# Substitutions in a minibinder against an antitoxin SocA-like Panacea domain

A phenylalanine is the only aromatic residue at this mostly helical site, where it sits among methionines, small nonpolar residues and charged side chains. The target is an antitoxin SocA-like Panacea domain-containing protein from Bacillota, and the sequence shown may be just one domain of it.

Target sequence: MENTMSVAMALDSMFYEKNGKHMDEMRMHKLMYFTQRESLMYNNEPLFDATFYGWKYGPVLKEVRSEFKKKFGFEDSLNLQSQVSEDTKGLLRRVFDRYGSLSPWKLSALSHEEFSWKMARSGLDYEDNGNVALSLAAMKVDAQRELMNRK

Starting minibinder, 69 residues: SEYNLDDFTDEQNKKVAELATVLMKKNKNGISEIKIFQKAIDVVGKNPDMDLEELLKKLEKILEEEADD

Predicted complex (target, then binder):
């Protein structure tokens, strides 16, 4: 199982290599969600140990949000990127190739289709921020749905 | 929902995903997607040995009864 922030830094490194700038917070939350789902799809296990929360614009990782509030957090973290396995780099490349060029708004819209997010939003109005954790089991159902859709 | 997804096997999760996906596409009565998903969980949990075709028929009947309320 990988360290959560090591995965985030690896994704940011791929984004930086392509775009010449660091990833915005919105993209990071969504790519981390889709990365976890990719691991559930093909390995039947989480890639990293973290809880996503069903916020208005899609799944959010509070650890990632905390790091974005620190001006120098991600800059220092780039030096730790090599700490993910080669298998993980391959998985991250697949996620990045599929979702890495999408706008933050497109990523948010895609995340709103997830049963795990919808369940966490149950009983909330559209404008409510929310703070209910996504169920890992519901994310596994989303993983199976995505596998069916890719065929 | 009467069942906890965290207790489901990978096969049960696959059945839930298939049932929910099929019935959301067929949703002529405008039943909420969350309700369809929750009912799929319940029917799979209550009927661990039922095949997918039988589960689909059972869930369709349950959803028709819910639409009448």
């Amino acid at each position: 199982m990988e360290n959560t922030m090591s995965v985030a830094m690896a994704l940011d490194s791929m984004f930086y290599e392509k775009n010449g700038k660091h990833m915005d917070e919105m993209r990071m939350h969504k790519l981390m969600y889709f990365t976890q789902r990719e691991s559930l799809m093909y390995n039947n296990e989480p890639l990293f140990d973290a809880t996503f929360y069903g916020w208005k614009y899609g799944p959010v990782l509070k650890e990632v949000r905390s790091e974005f509030k620190k001006k120098f957090g991600f800059e220092d973290s780039l030096n730790l990127q090599s700490q993910v396995s080669e298998d993980t780099k391959g998985l991250l490349r697949r996620v990045f190739d599929r979702y890495g060029s999408l706008s933050p708004w497109k990523l948010s819209a895609l995340s709103h289709e997830e049963f795990s997010w919808k369940m966490a939003r149950s009983g909330l109005d559209y404008e409510d921020n929310g703070n209910v954790a996504l169920s890992l089991a519901a994310m596994k159902v989303d993983a199976q749905r995505e596998l069916m859709n890719r065929k | 929902s009467e069942y906890n997804l965290d207790d489901f096997t990978d096969e049960q999760n696959k059945k839930v995903a298939e049932l929910a996906t099929v019935l959301m596409k067929k949703n002529k009565n405008g039943i909420s997607e969350i309700k369809i998903f929750q009912k799929a969980i319940d029917v799979v949990g209550k009927n661990p040995d039922m095949d997918l075709e039988e589960l689909l028929k059972k869930l369709e009947k349950i959803l028709e009864e819910e639409a009448d309320d």

The structures and effects on binding described here are a model's computed estimates, presumably sensible but never measured.

In the starting design, the binder's first helix lays Asn13 and Val16 against target Val141, Ala17 against Gln144, Glu18 and Thr21 against Met148, and Met24 against Phe115. Its second helix brings Glu33, Ile34 and Phe37 to the region around target Phe115, Lys118 and Met119, while binder Leu5 reaches target Ala137, Ala138 and Val141 from a loop.

Every substitution is in the binder. Each variant is built on and compared with the incumbent, the best design up to that point.

## Glu18Arg

Glu18Arg is predicted to be tolerated, and the starting design remains the incumbent. Both side chains rest on target Met148 from the first helix. Each has a nonpolar stem beneath its charged tip, which may explain why reversing the charge makes little difference.

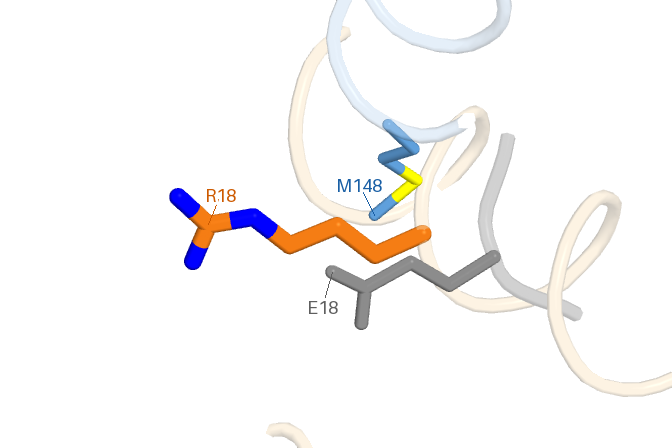
Glu18Arg beside target Met148, with the old side chain in gray, the new one in orange and target residues in blue. Throughout, dashed lines are the polar contacts of just the one model drawn; the description keeps to bonds found in a majority of the models.

## Lys14Asp, Glu18Arg and Phe37Asp

Together, Lys14Asp, Glu18Arg and Phe37Asp are predicted to be damaging and are dropped. The variant has no reliable pose, so its contacts are unknown. Binder Lys14 only grazes target Gln144, and Arg18 is tolerated alone. Suspicion falls on the replacement of Phe37, which puts a charge where a ring meets target Phe115, Met119 and Val141, although this variant does not isolate it.

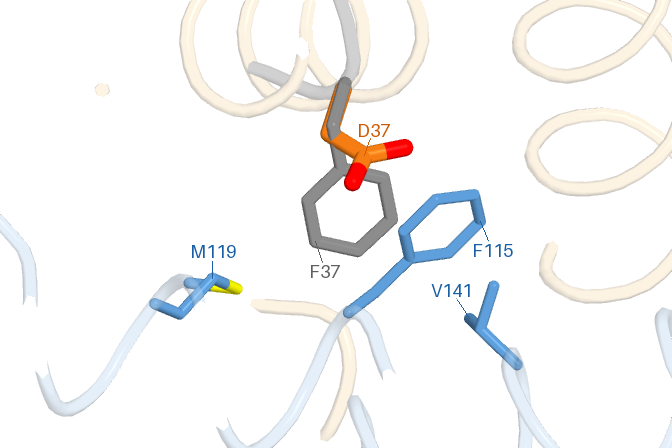
Phe37Asp laid onto the earlier design's pose, with target Phe115, Met119 and Val141.

## Val16Tyr, Thr21Trp and Ile34Asp

The prediction for Val16Tyr, Thr21Trp and Ile34Asp is damaging, and the incumbent stands. No dependable complex emerges. Large rings replace the compact side chains facing target Val141 and Met148 and may crowd them, while aspartate removes the nonpolar surface that binder Ile34 offers target Lys118 and Met119. Any of these could be responsible.

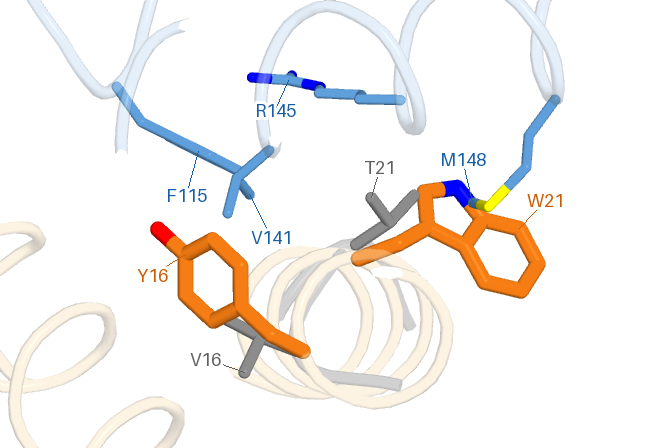
Thr21Trp and Val16Tyr laid onto the earlier design's pose, with target Phe115, Val141, Arg145 and Met148.

## Glu18Asn

Glu18Asn is predicted to be tolerated but is not adopted. The shorter asparagine only brushes target Met148, where glutamate lies against it. Taken with the arginine result, this suggests that the contact from binder position 18 contributes little.

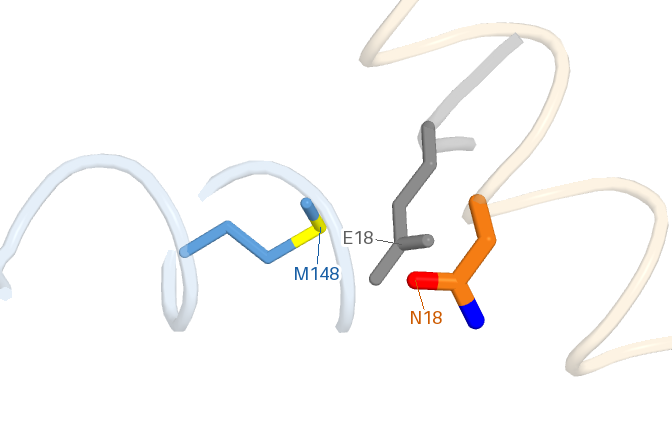
Glu18Asn beside target Met148.

## Asp10Asn, Ala17Pro and Ala20Leu

Combining Asp10Asn, Ala17Pro and Ala20Leu is predicted to be damaging, so none is kept. The variant cannot be placed with confidence. In the incumbent's first helix, Asp10 has no steady partner, Ala17 meets target Gln144, and Ala20 lightly touches target Phe115. Proline lacks the backbone hydrogen that a helix needs and is a plausible cause, though leucine might also be too bulky.

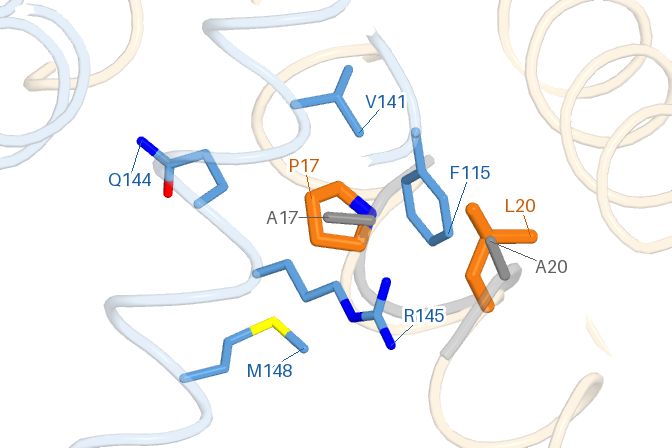
Ala17Pro and Ala20Leu laid onto the earlier design's pose, with target Phe115, Val141, Gln144, Arg145 and Met148.

## Ile34Leu

Ile34Leu is predicted to be tolerated, leaving the incumbent unchanged. From the second helix, leucine lies against target Lys118 and Met119 just as isoleucine does. The two are equal in size and similarly hydrophobic, and this surface seems indifferent to where the side chain branches.

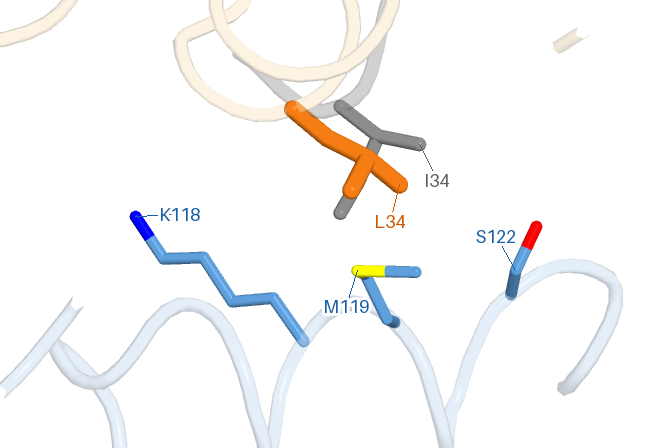
Ile34Leu with target Lys118, Met119 and Ser122.

## Asp10Tyr, Met24Glu and Ile34Glu

The set Asp10Tyr, Met24Glu and Ile34Glu is predicted to be damaging and is discarded. Its pose is uncertain. Binder Asp10 has no stable contact to lose, but glutamates replace the nonpolar residues facing target Phe115 (from Met24) and Lys118 and Met119 (from Ile34). Burying carboxylates is generally costly, which could outweigh any attraction to the lysine, but the effects cannot be separated.

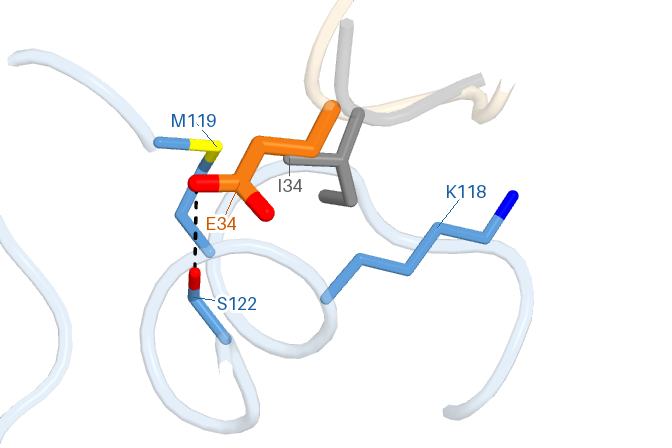
Ile34Glu with target Lys118, Met119 and Ser122.

## Asp6Met

On its own, Asp6Met is predicted to be damaging, and aspartate stays. This residue of the binder's N-terminal loop only skims target Ser135 and Ala137, yet methionine leaves the complex without a trustworthy pose. Such light contacts do not explain the result, though a short polar group may suit the neighboring serine better.

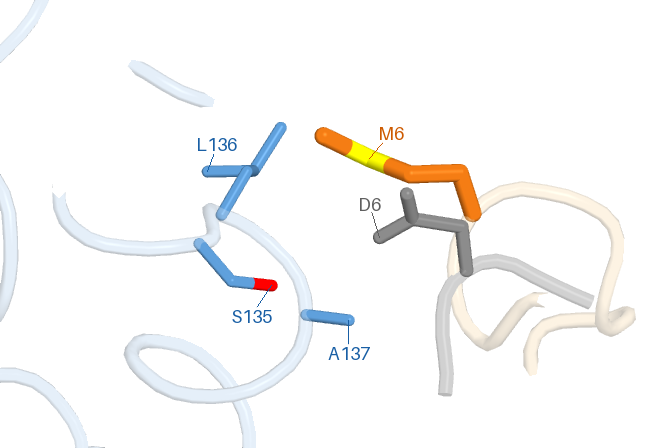
Asp6Met with target Ser135, Leu136 and Ala137.

## Asn13Ser, Ala17Glu and Phe37Met

A variant carrying Asn13Ser, Ala17Glu and Phe37Met is predicted to be damaging and goes no further. No convincing binding mode is found. Serine shortens the side chain over target Val141, glutamate adds bulk and charge beside target Gln144, and methionine substitutes a flexible chain for the ring against target Phe115, Met119 and Val141. The blame cannot be assigned to any one of them.

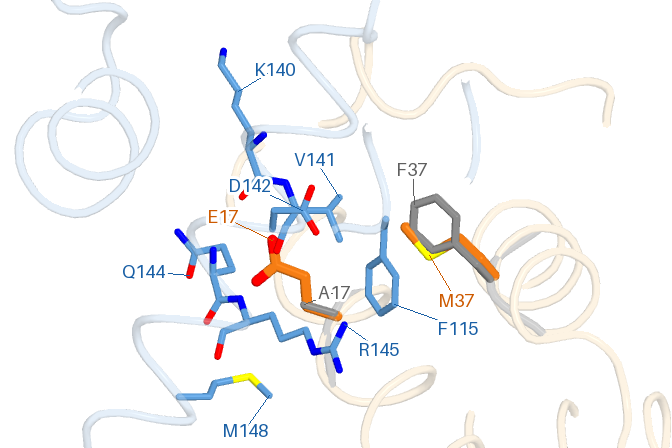
Phe37Met and Ala17Glu laid onto the earlier design's pose, with target residues including Phe115, Val141, Gln144 and Arg145.

## Phe37Gly

Phe37Gly is predicted to be damaging, so the incumbent keeps its phenylalanine. Without the ring that spans target Phe115, Met119 and Val141, the binder has no well-defined pose. This single substitution shows that position 37 matters in the model, probably because it joins nonpolar patches on separate target helices. Glycine may also loosen the binder's second helix.

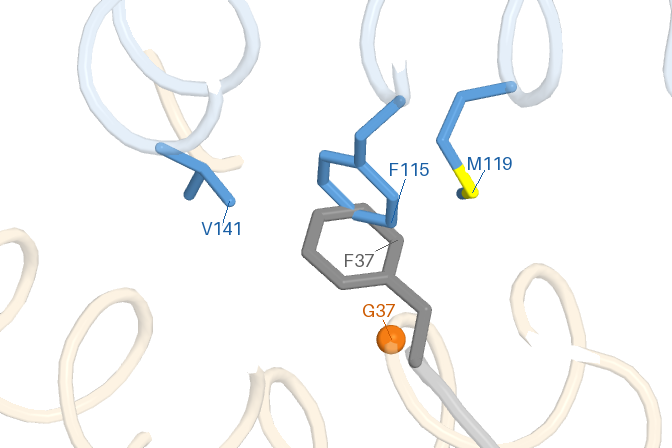
Phe37Gly with target Phe115, Met119 and Val141.

## Ala17Gly

Ala17Gly is likewise predicted to be damaging and is set aside. Removing just the methyl group that meets target Gln144 is enough to make the pose unreliable. Alanine may fill a snug space there, and it also favors a helix much more than glycine does.

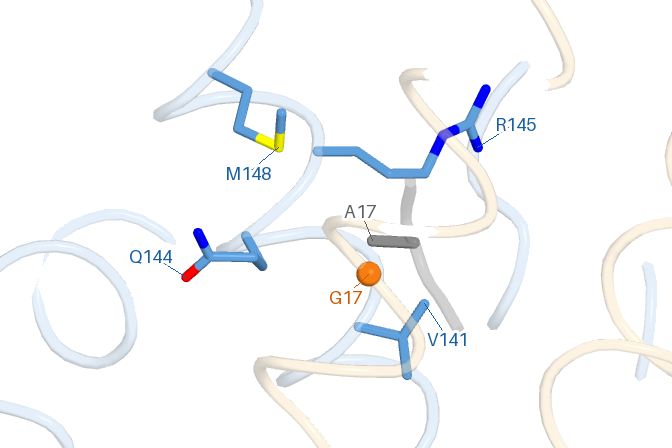
Ala17Gly with target Val141, Gln144, Arg145 and Met148.

## Ile34Phe

Ile34Phe is predicted to be tolerated, without displacing the incumbent. The ring keeps the contacts with target Lys118 and Met119 and reaches Phe115, while binder Ile41 gains a contact with Met119. Binder Glu33 loses both its salt bridge to target Lys118 and its unfavorable closeness to target Glu113. These gains and losses may roughly cancel.

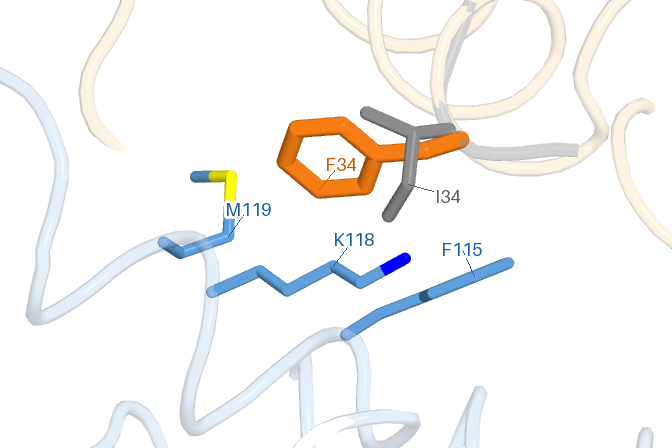
Ile34Phe with target Phe115, Lys118 and Met119, the old binder laid onto the new pose.

## Ala17Val, Glu18Phe and Phe37Tyr

Ala17Val, Glu18Phe and Phe37Tyr are jointly predicted to be damaging, and all are left behind. The variant's placement is again doubtful. Valine adds branching beside target Gln144, phenylalanine brings a ring to target Met148, and tyrosine adds a hydroxyl near target Phe115, Met119 and Val141. Since binder position 18 accepts other changes, positions 17 and 37 are the likelier causes, though neither is isolated.

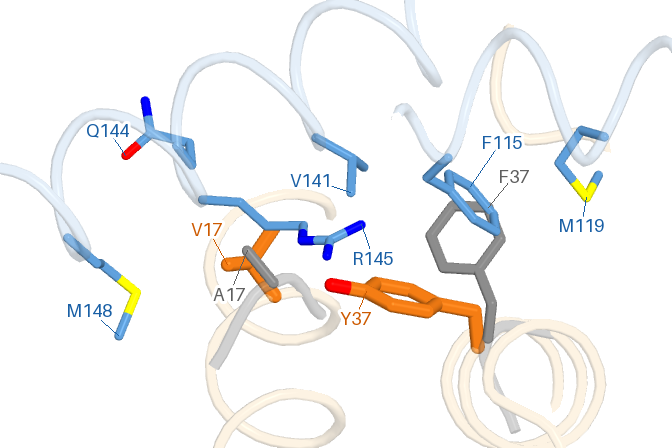
Phe37Tyr and Ala17Val with target Phe115, Met119, Val141, Gln144, Arg145 and Met148.

## Asn13Ile

Asn13Ile is predicted to be highly advantageous, and this variant becomes the incumbent. Asparagine touches only target Val141, whereas isoleucine settles against Ala137, Lys140 and Val141. Alanine, valine and the stem of a lysine make a nonpolar surface, which probably suits a hydrocarbon much better than an amide.

The rest of the interface shifts too. Binder Ile34 gains target Phe115, and binder Phe37 trades target Met119 for Arg145. Binder Val16 and Met24 lose their contacts with target Val141 and Phe115, respectively.

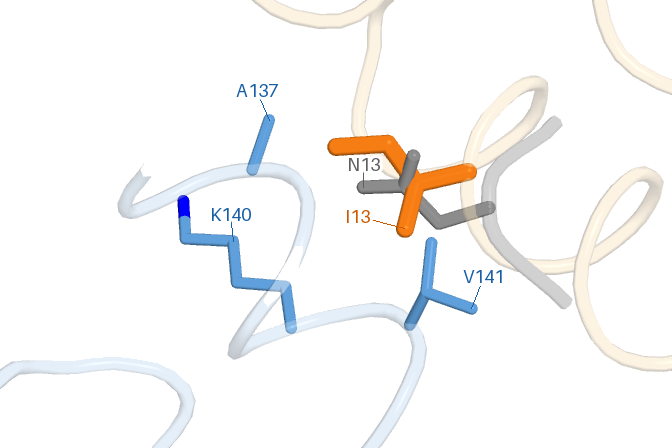
Asn13Ile with target Ala137, Lys140 and Val141.

## Leu5Val, Asn29Phe and Ile34Leu

Added to the Ile13 design, Leu5Val, Asn29Phe and Ile34Leu are predicted to be advantageous, and all three pass into the new incumbent. At binder position 5, valine meets target Met119 and Ala137, in place of leucine's Ala137, Ala138 and Val141. Binder Leu34 keeps target Phe115 and Lys118 but leaves Met119, and loop position 29 has no steady contact before or after.

Elsewhere, binder Val16 returns to target Val141 and binder Ile41 reaches target Phe115. The nonpolar surfaces may fit together better overall, but no single substitution can be credited.

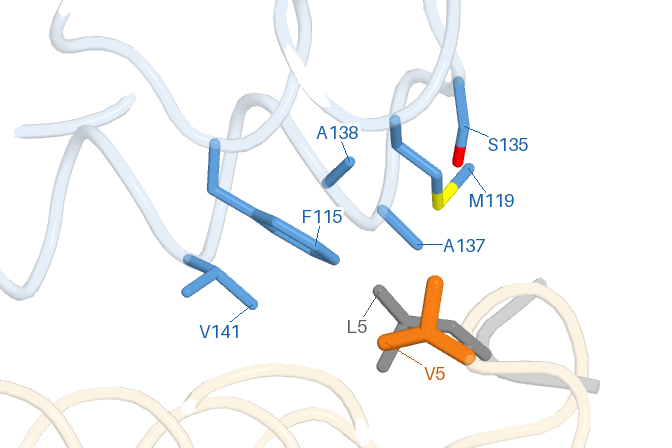
Leu5Val with target Phe115, Met119, Ser135, Ala137, Ala138 and Val141.

## Gln38Met

Gln38Met is predicted to be damaging, and the incumbent retains glutamine. This second-helix position swaps a faint contact with target Ser122 for an equally faint one with Met119. The contacts offer no clear explanation, though methionine may simply add hydrophobic surface that stays exposed.

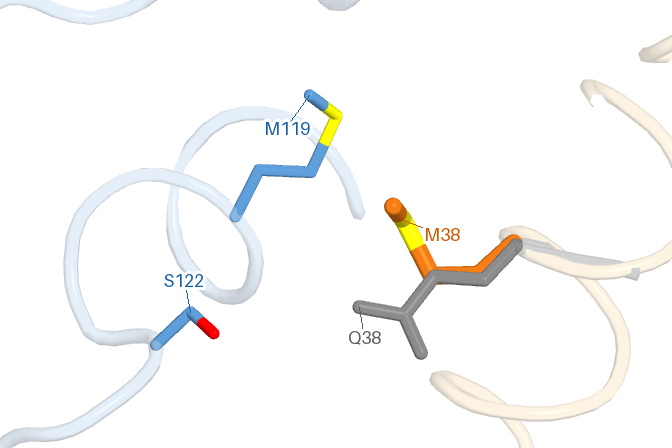
Gln38Met with target Met119 and Ser122.

## Asp69Asn

Asp69Asn is predicted to be tolerated and is not carried forward. Neither side chain at the binder's C-terminus makes a lasting contact with the target, so removing the charge presumably goes unnoticed at the interface.

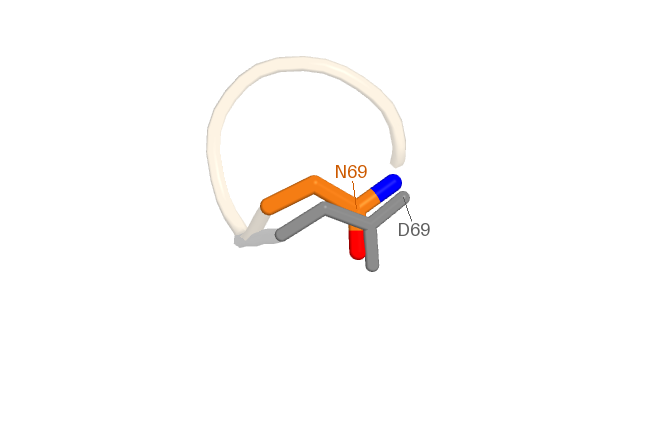
Asp69Asn, with no target residue close enough to be drawn.

## Asp6Pro, Glu33Trp and Gln38Met

The combination of Asp6Pro, Glu33Trp and Gln38Met is predicted to be severely damaging and is rejected. No credible pose remains. In the incumbent, Asp6 now hydrogen-bonds to target Ser135 and Glu33 forms a salt bridge with target Lys118, and neither replacement side chain can do the same. Gln38Met, at the position beside target Ser122, is already unfavorable alone, so the harm may have several sources.

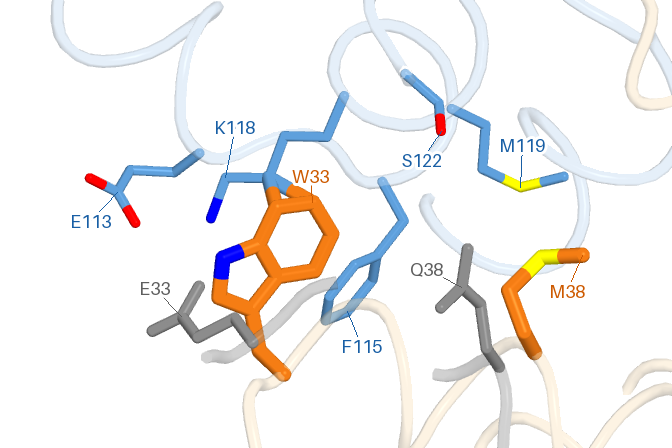
Glu33Trp and Gln38Met with target Glu113, Phe115, Lys118, Met119 and Ser122.

## Glu33Ser

Glu33Ser is predicted to be tolerated, and the incumbent keeps glutamate. Serine replaces the salt bridge to target Lys118 with a hydrogen bond to the same residue. A neutral polar partner appears to serve this lysine about as well as a charged one.

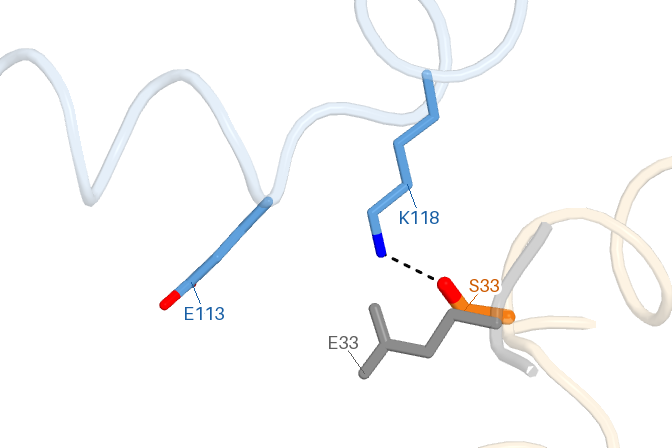
Glu33Ser with target Glu113 and Lys118.

## The resulting design

The best design overall carries Leu5Val, Asn13Ile, Asn29Phe and Ile34Leu. It is predicted to be highly advantageous relative to the start, and its interface is modelled with confidence.

Final sequence: SEYNVDDFTDEQIKKVAELATVLMKKNKFGISELKIFQKAIDVVGKNPDMDLEELLKKLEKILEEEADD

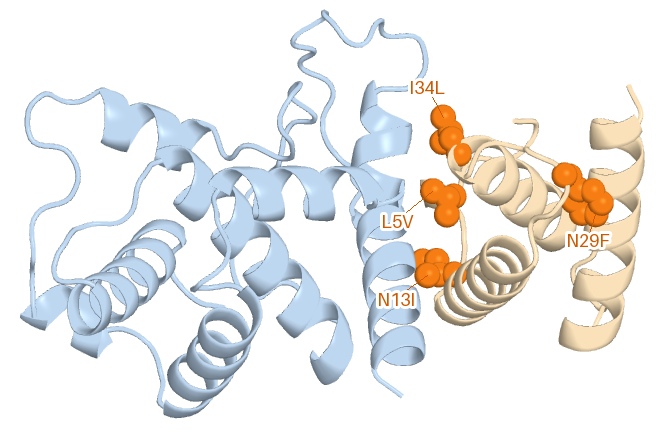
The whole final complex, with the target in pale blue, the binder in pale orange and side chains that differ from the start as orange spheres.

## What this target wants from a binder

The predictions favor nonpolar coverage of target Phe115 and Val141 and their neighbors. The clearest gain comes from isoleucine at binder position 13, against target Ala137, Lys140 and Val141. Phenylalanine at 37 spans target Phe115, Val141 and Arg145, and alanine at 17 fits against Val141 and Gln144. Every variant that replaces either one fares worse, although only the glycines are tested alone.

Binder position 34 accepts isoleucine, leucine or phenylalanine beside target Phe115 and Lys118. Binder Val5, Val16, Thr21 and Ile41 supply further packing, with their individual contributions unresolved.

Around this core, the modelled interface is polar. Binder Asp6 hydrogen-bonds to target Ser135, and binder Asp10 bonds to target Asn44 and pairs with Lys140. Either glutamate or serine at binder position 33 serves target Lys118, and positions 18 and 69 tolerate the polar replacements tried alone.

The predictions argue against glycine at binder positions 17 and 37 and methionine at 6 and 38. With less certainty, since the evidence comes from combined substitutions, they also disfavor acidic residues at 24, 34 and 37, proline in the first helix, and large rings at 16 and 21.